# The W59 face of a DUF1642 domain as an antibody epitope

The most distinctive feature of this site was a tryptophan, W59, on the surface of the target, a DUF1642 domain-containing protein from *Streptococcus suis*. Beside it lay an apolar strand (A33 to V37, interrupted by the charged K35) and a largely helical segment from E53 to F57, which carried Y54. The binder was an antibody Fv with heavy (HC) and light (LC) chains, and residues were numbered sequentially along each chain. No affinities were measured: every structure and every effect described here was computed by a structure prediction model.

Target sequence: AWLDGYEVEQEQLYTVEIPNNGGTLILACINHAIKLVDGNKHLPGKFTKESIEYAGFDWALKWAKPAEVE

Starting binder sequence: VH: QVQLVQSGAEVKKPGASVKVSCKVSGYNFGYLVIHWVRQAPGKGLEWMGGFMPLIGDAIYAQKFQGRVTMTEDTSTDTAYMELSSLRSEDTAVYYCATRSLVVDDDSDINPWGRGTLVTVSS VL: QSALTQPPSASGSPGQSVTISCTGTSSDIGRSNYVSWYQQHPGKAPKLMIYEVSKRPSGVPDRFSGSKSGNTASLTVSGLQAEDEADYYCSSSRIGRIPWVFGTGTKVTVL

In silico complex, binder last:
Amino acid sequence: AWLDGYEVEQEQLYTVEIPNNGGTLILACINHAIKLVDGNKHLPGKFTKESIEYAGFDWALKWAKPAEVE
Amino acid sequence: QVQLVQSGAEVKKPGASVKVSCKVSGYNFGYLVIHWVRQAPGKGLEWMGGFMPLIGDAIYAQKFQGRVTMTEDTSTDTAYMELSSLRSEDTAVYYCATRSLVVDDDSDINPWGRGTLVTVSS
Amino acid sequence: QSALTQPPSASGSPGQSVTISCTGTSSDIGRSNYVSWYQQHPGKAPKLMIYEVSKRPSGVPDRFSGSKSGNTASLTVSGLQAEDEADYYCSSSRIGRIPWVFGTGTKVTVL
Repeated sequence: AWLDGYEVEQEQLYTVEIPNNGGTLILACINHAIKLVDGNKHLPGKFTKESIEYAGFDWALKWAKPAEVE
Repeated sequence: QVQLVQSGAEVKKPGASVKVSCKVSGYNFGYLVIHWVRQAPGKGLEWMGGFMPLIGDAIYAQKFQGRVTMTEDTSTDTAYMELSSLRSEDTAVYYCATRSLVVDDDSDINPWGRGTLVTVSS
Repeated sequence: QSALTQPPSASGSPGQSVTISCTGTSSDIGRSNYVSWYQQHPGKAPKLMIYEVSKRPSGVPDRFSGSKSGNTASLTVSGLQAEDEADYYCSSSRIGRIPWVFGTGTKVTVL
């Protein structure tokens, strides 16, 4: 089929890490939902900007950094 | 457990300002949203805004935009709400209420202060 | 902005059940897992009775239950007691979203 010949655009993924007194808070996937959690207890998740906004963390996008799909 | 202690009742004239305080203890202040909710006599609960110590900023309800300022003193874990250009319809009990912004395994509580009555009369 | 819609009143005799509805948008109710219910007695601050649609905080009796269908959340108070006479408010938020939406309130009377 011709599907083999077209490009599939990858959505850019981001991590969100917010400095806090005594550490870092991060966005992670907990029970299939994006949540703000202690960076000492969890690894940052990689999310599309759209999913971060849908979860209500649009205010946190100023701390978003591009991440690679892996 | 988390406790919220609010400042005492205030009587104000129209056109004045009021600043209500909310001292938080028993939880990490930087992990909270400090909400301000008011209730006029005989009326329902009305959300005014939420302050996030984590970022030092607030999101205000559109109705109060321009008249309300929410601030903090991190050295005392105290949140403040200041409402200016007071009118008689601003007479209400003003509550602070917290919710954890950060997921914690024992955070199933949304504690409220006891409320601060603000009376605006001429 | 817009309030969640609740009936203004509900009543029942001791031992009966009352159910209070809370209707909102798909964003506030239908797709939200963060619907809460508060009980408020006169002169007191609201007390959390139900969170995350159907969960009870420690110390809240199991005769208080919550559910959701479509864009309507419901609180059921079974085995009504005199102390259940109060105002009840639903609310909605999402975990990252700061705006907090309250219902219009329901006065429950125990006859």

In the starting model, HC M52, I55 and L101 packed on W59, while HC L54, V102 and V103 covered the strand and its surroundings. The light chain held the helical segment through R31, R94, I95 and G96. Each variant below was compared with the parent sequence, meaning the best design so far, and replaced it only if predicted to bind better.

## W59, L36 and the heavy-chain loops

The first variant combined HC L101F, in CDR-H3, with LC R31I, in CDR-L1. It was predicted to weaken binding. In the parent sequence L101 packed on L36 and W59, and R31 packed on and hydrogen-bonded to Y54. The model could not place either new side chain reliably. Isoleucine cannot form the hydrogen bond that arginine made, which may have contributed.

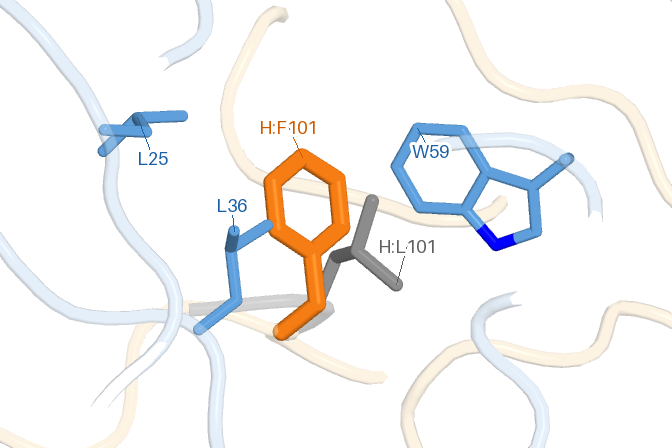
HC L101F beside target residues L25, L36 and W59, with the old side chain in gray, the new one in orange and the target in blue. Dashes in these pictures mark polar contacts in a single prediction; the text counts only contacts that most of the models share.

The second variant carried HC L101Y and V102P, both in CDR-H3, and LC R97K, in CDR-L3. Here the modelled interaction became much weaker. V102 had packed on L25, L36 and V37, whereas R97 had only grazed A55 and G56. The variant's own contacts were too uncertain to read. Proline restricts the backbone, so it may have disturbed the loop, but the three substitutions were not separated.

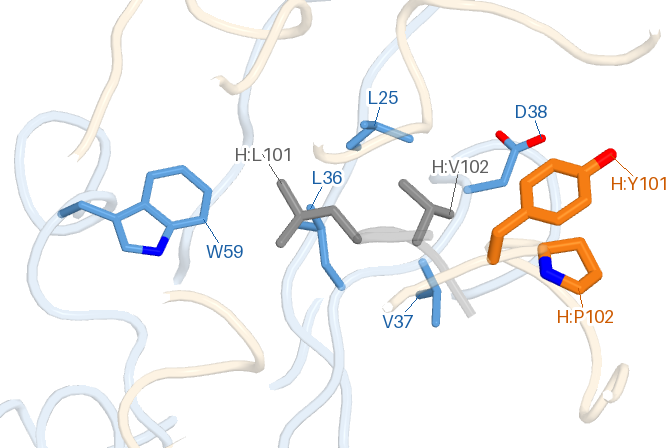
HC L101Y and V102P, laid onto the earlier design's pose, with target residues L25, L36, V37, D38 and W59.

HC L54M, in CDR-H2, was next paired with LC Y34D, in CDR-L1, and predicted affinity decreased. L54 had packed on I18, N20 and L25. M54 kept I18 and L25 and extended to L36 and W59, while HC L101 lost its packing on L36. The longer methionine may have crowded L101. D34 also gave up a marginal contact with K35.

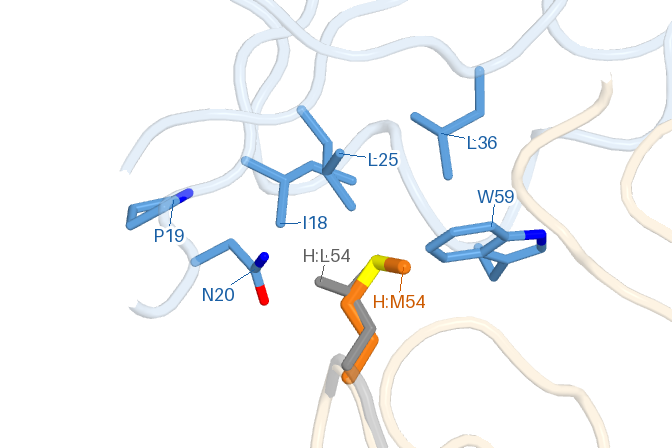
HC L54M with target residues I18, P19, N20, L25, L36 and W59.

Another variant joined HC Y31S, in CDR-H1, to HC L101T. The modelled interface deteriorated sharply. Y31 had packed on L25, and L101 on L36 and W59; neither replacement settled into a dependable position. Both new side chains are small and polar, a poor match for apolar neighbours, though either could have been responsible.

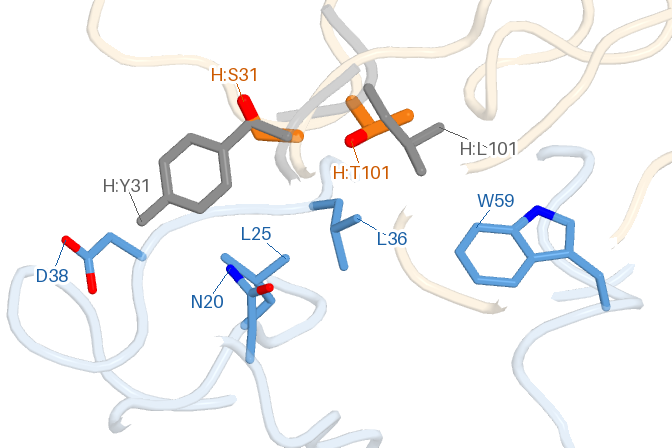
HC L101T and Y31S with target residues N20, L25, L36, D38 and W59.

## W63, K35 and the turn at A55

HC I55V, in CDR-H2, was combined with LC I95K, in CDR-L3. The pair was predicted to weaken binding. V55 preserved the packing of I55 on W59 and W63. At LC 95, contact moved from K35 and F57 to Y54, A55 and G56, and the whole pose shifted. Lysine's positive charge may have been unwelcome near the target's own K35.

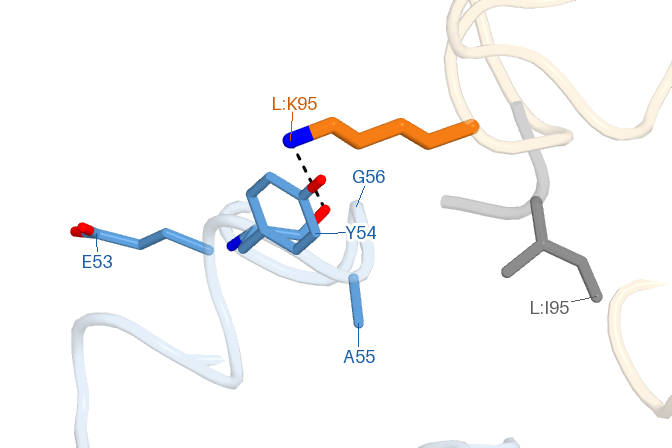
LC I95K with target residues E53, Y54, A55 and G56, the old binder being laid onto the new pose.

The following variant held HC I55M, LC Y34T and LC G96R. Its modelled interaction was weaker than the parent's. G96 had been bound through its backbone to the backbone of A55 and also to W59; in the variant none of the three positions was modelled with confidence. Arginine is far bulkier than glycine and may not have fitted so close to the target, but the test did not isolate it.

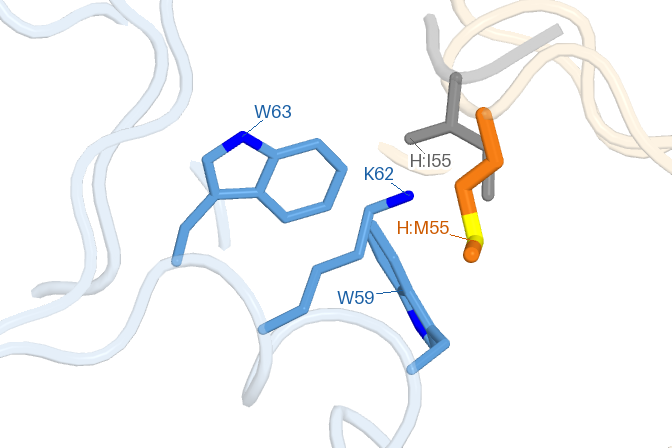
HC I55M with target residues W59, K62 and W63.

HC V102L and LC I95Y were then introduced together, and predicted affinity fell. V102 had covered L25, L36 and V37, and I95 had packed on K35 and F57. No trustworthy contacts could be assigned to the replacements. Both are larger than the residues they replaced, so crowding is a possible explanation.

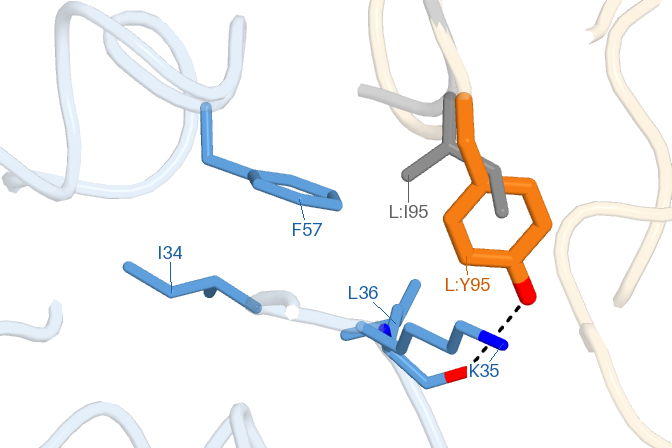
LC I95Y with target residues I34, K35, L36 and F57.

LC G30Y, in CDR-L1, was tested with LC I95P. This variant was predicted to strengthen binding and became the new parent sequence. P95 packed on A55 and F57, giving up K35, while Y30 made no steady contact, as G30 had not. HC D104 moved near D38, a pairing of like charges that should not help. Proline's rigidity may have favoured the loop's bound shape, although the contacts do not show this.

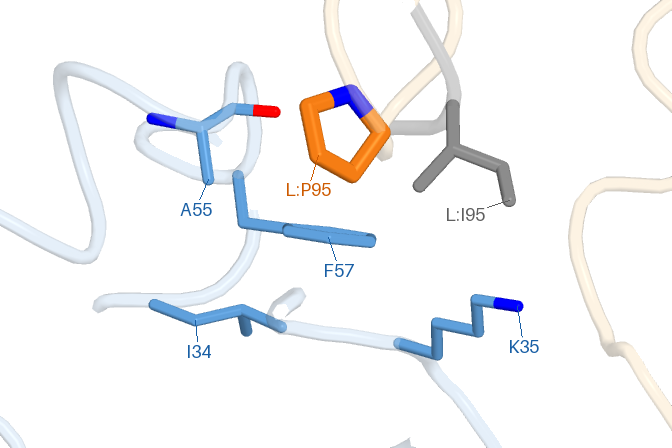
LC I95P with target residues I34, K35, A55 and F57.

## Y54 and the light-chain flank

Three substitutions came next: HC I109N, in CDR-H3, with LC I29F and N33Y, both in CDR-L1. The modelled interface improved, and this variant was carried forward. Only Y33 gained a direct contact, packing on Y54, where two aromatic rings are plausibly compatible. LC E52 formed a salt bridge with K35, and HC V102 regained packing on V37. Against this, HC I59 lost its packing on W59 and LC R31 its hydrogen bond to Y54. The share of each substitution remained unknown.

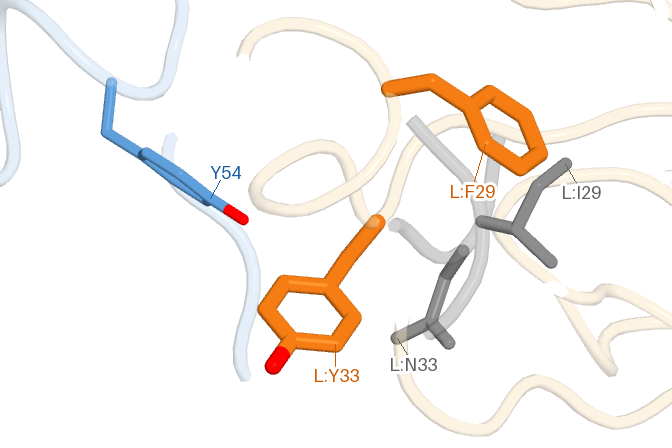
LC N33Y and I29F with target residue Y54.

HC L101P was paired with LC S32Y, in CDR-L1. Binding was predicted to be far weaker. L101 had packed on L36, and the backbone of S32 had hydrogen-bonded to Y54. The model gave no reliable placement for either new residue. Proline may have distorted CDR-H3, but a contribution from S32Y cannot be excluded.

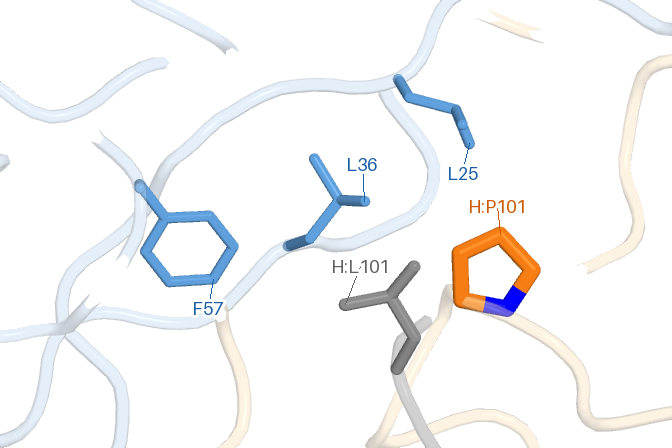
HC L101P with target residues L25, L36 and F57.

HC Y31F and LC R94E, the latter in CDR-L3, left predicted affinity essentially unchanged, and the parent sequence was kept. F31 retained packing on L25 without the tyrosine's hydrogen bond to N20. E94 kept only the packing on A55, losing contact with Y54 and G56 and the side-chain hydrogen bond to the backbone of Y54. Why these losses cost so little is not evident from the contacts.

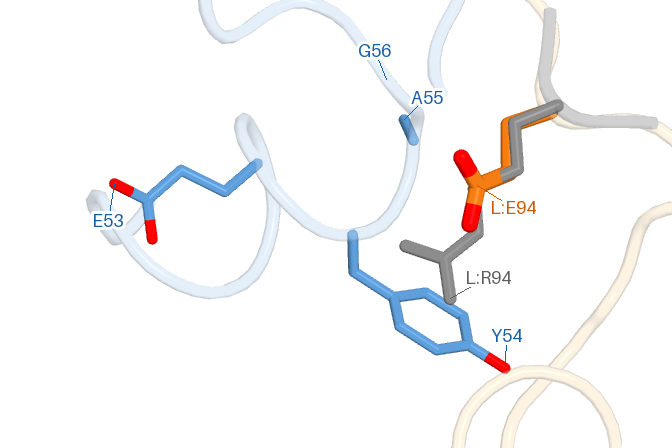
LC R94E with target residues E53, Y54, A55 and G56.

With LC S32G and R97I, the modelled interaction grew weaker. G32 lost the backbone hydrogen bond to Y54. I97 still packed on G56 but could not keep R97's salt bridge with D58. Glycine's flexibility may have made the bond at position 32 harder to hold, though the two effects were not separated.

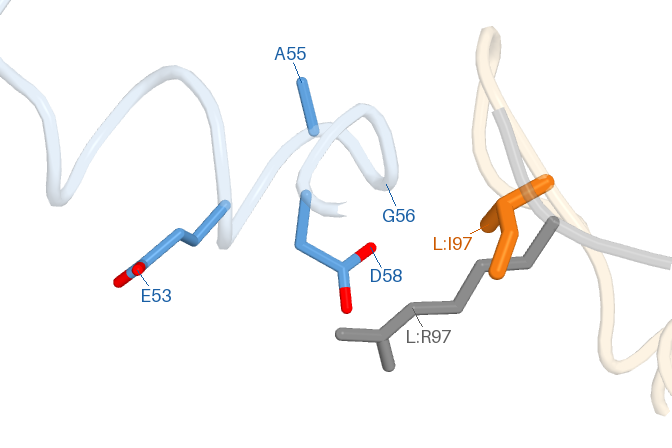
LC R97I with target residues E53, A55, G56 and D58.

LC R94K and P95S were also predicted to weaken binding. K94 lost the hydrogen bond to the backbone of Y54 and the packing on that residue. S95 gained hydrogen bonds to the backbones of I34 and A55 and still packed on F57, but no longer on A55. Elsewhere HC L54 gained packing on I18, and the salt bridge between LC E52 and K35 disappeared. Serine, more polar than proline, may suit this apolar patch less well.

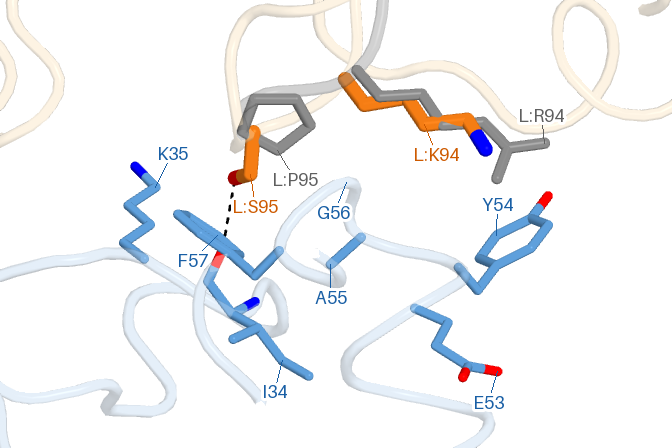
LC R94K and P95S with target residues I34, K35, E53, Y54, A55, G56 and F57.

A variant with HC L54T and LC S32R followed, and its modelled interface was much poorer. T54 made only marginal contact around L25, which L54 had packed against. R32 packed on Y54 but lost the backbone hydrogen bond. The pose shifted: LC R94 exchanged its contacts with Y54 for a hydrogen bond to the backbone of E53 and a salt bridge with D58, while LC E52 lost K35. Threonine, smaller and more polar than leucine, probably covered L25 less well.

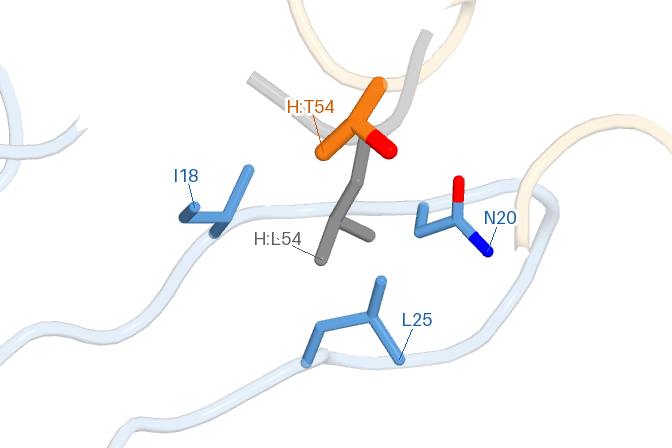
HC L54T with target residues I18, N20 and L25, the old binder being laid onto the new pose.

LC R97S and P99I, both in CDR-L3, were predicted to strengthen binding, and the variant became the parent sequence. S97 merely brushed A55 and G56 and gave up the salt bridge with D58; I99 made no steady contact. LC R94 added a hydrogen bond to the backbone of E53 but lost its packing on Y54. These exchanges do not clearly account for the gain, though they suggest that the D58 salt bridge was dispensable.

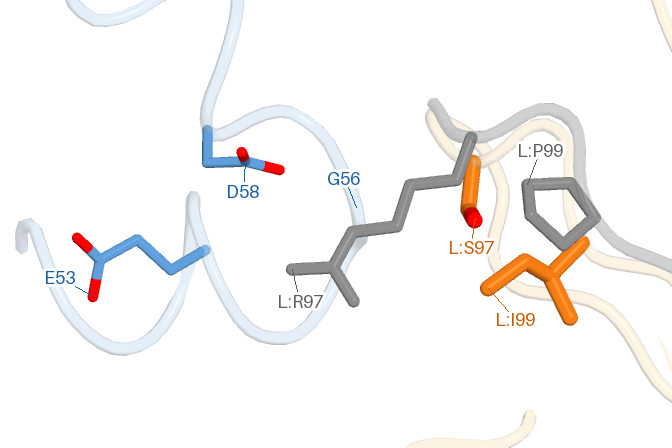
LC R97S and P99I with target residues E53, G56 and D58.

## The apolar strand and the A55 backbone

HC L101V and V102M were introduced side by side. Predicted affinity decreased strongly. M102 kept the packing on L25, L36 and V37, whereas V101 held L36 but lost W59. Valine is shorter than leucine and may not have reached the tryptophan, although M102 could also have done harm that the contacts do not reveal.

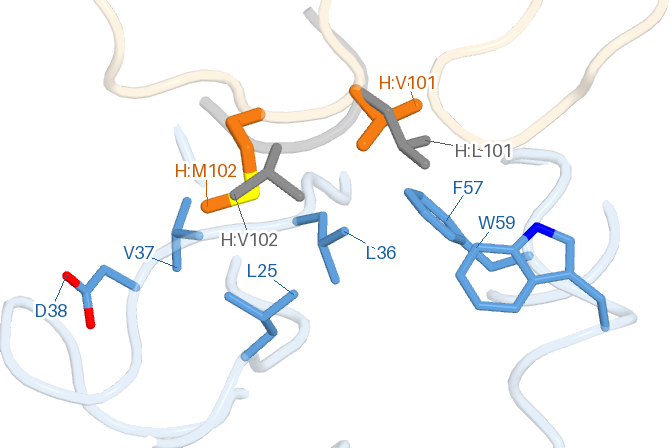
HC V102M and L101V with target residues L25, L36, V37, D38, F57 and W59.

HC Y31N and V103D were combined with LC R94K, and the variant was predicted to bind more weakly. D103 gained a salt bridge with K35 and kept the backbone pairing with L36. N31, however, hardly met N20 and L25, and K94 lost the hydrogen bond to the backbone of E53. Without an aromatic ring, asparagine probably covered L25 poorly; the new salt bridge did not make up the overall deficit.

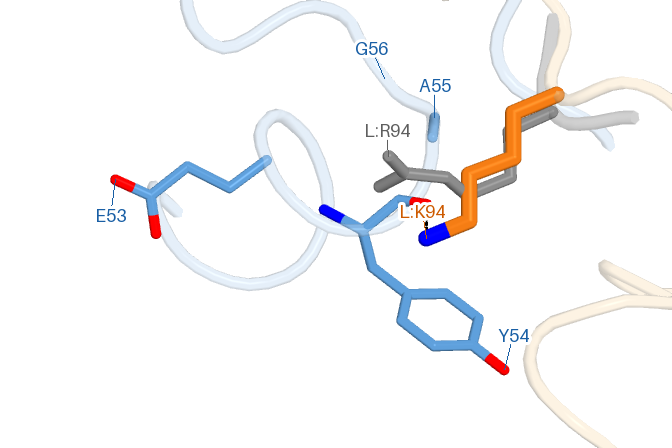
LC R94K with target residues E53, Y54, A55 and G56.

LC Y30V, G96A and S97Y were examined together, and the modelled interaction weakened greatly. V30 lost the packing on Y54 that Y30 had acquired, A96 lost the backbone bonds to A55 and W59, and Y97 found no steady contact. LC R94 also lost its hydrogen bond to the backbone of E53 and its packing on A55. Added bulk at 96 and 97 may have pushed the loop away, but no single substitution can be blamed.

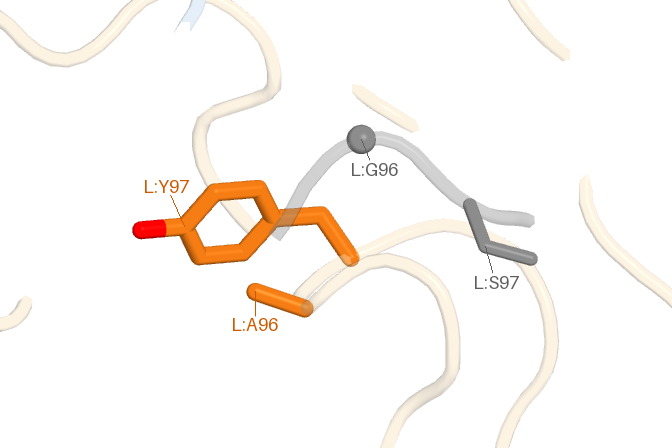
LC G96A and S97Y, the old binder being laid onto the new pose, with no target residue close enough to be drawn.

## The best predicted design

The best design overall was the variant that introduced LC R97S and P99I. Beyond those two, it carried LC I29F, G30Y, N33Y and I95P and HC I109N. It was predicted to bind far more strongly than the starting antibody, and its interface was modelled with confidence.

Best design sequence: VH: QVQLVQSGAEVKKPGASVKVSCKVSGYNFGYLVIHWVRQAPGKGLEWMGGFMPLIGDAIYAQKFQGRVTMTEDTSTDTAYMELSSLRSEDTAVYYCATRSLVVDDDSDNNPWGRGTLVTVSS VL: QSALTQPPSASGSPGQSVTISCTGTSSDFYRSYYVSWYQQHPGKAPKLMIYEVSKRPSGVPDRFSGSKSGNTASLTVSGLQAEDEADYYCSSSRPGSIIWVFGTGTKVTVL

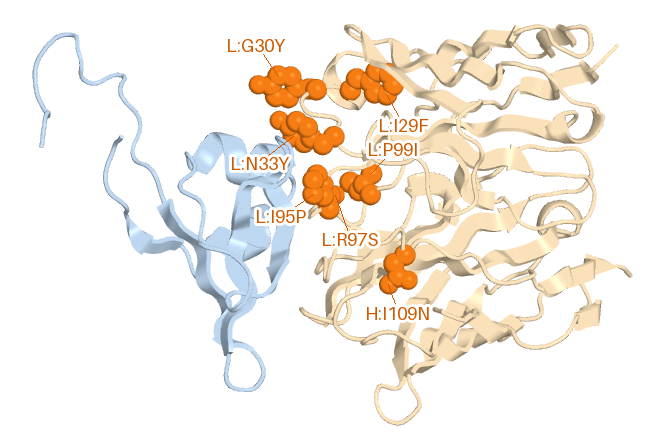
The whole final complex, with the target in pale blue, the binder in pale orange and the side chains that differ from the start as orange spheres.

## What this site asks of a binder

The predictions favour an apolar heavy-chain core: leucine at 101 against L36 and W59, valine at 102 against L25, L36 and V37, leucine at 54 against L25, and isoleucine at 55 against W59. Every alternative tried at these positions appeared in a weaker variant, always alongside another substitution, so the preference is consistent but not proven residue by residue. At HC 31 an aromatic ring seems to matter more than the hydroxyl, since phenylalanine was tolerated while serine and asparagine came with losses.

On the light chain, the predictions favour proline at 95 against A55 and F57, glycine at 96 for its backbone bonds, and serine at 32. A small residue at 97 appears preferable to isoleucine or tyrosine. Tyrosines at 30 and 33 accompanied gains and lay against Y54 and A33 in the best model. Arginine at 94 supplied hydrogen bonds to the backbone of the helical segment, yet glutamate there was roughly neutral, so its role is less strict. Near K35 an acidic partner such as LC E52 is sensible, and added positive charge is best avoided. So are proline in the middle of CDR-H3, polar residues facing L25 or W59, and bulk at LC 96.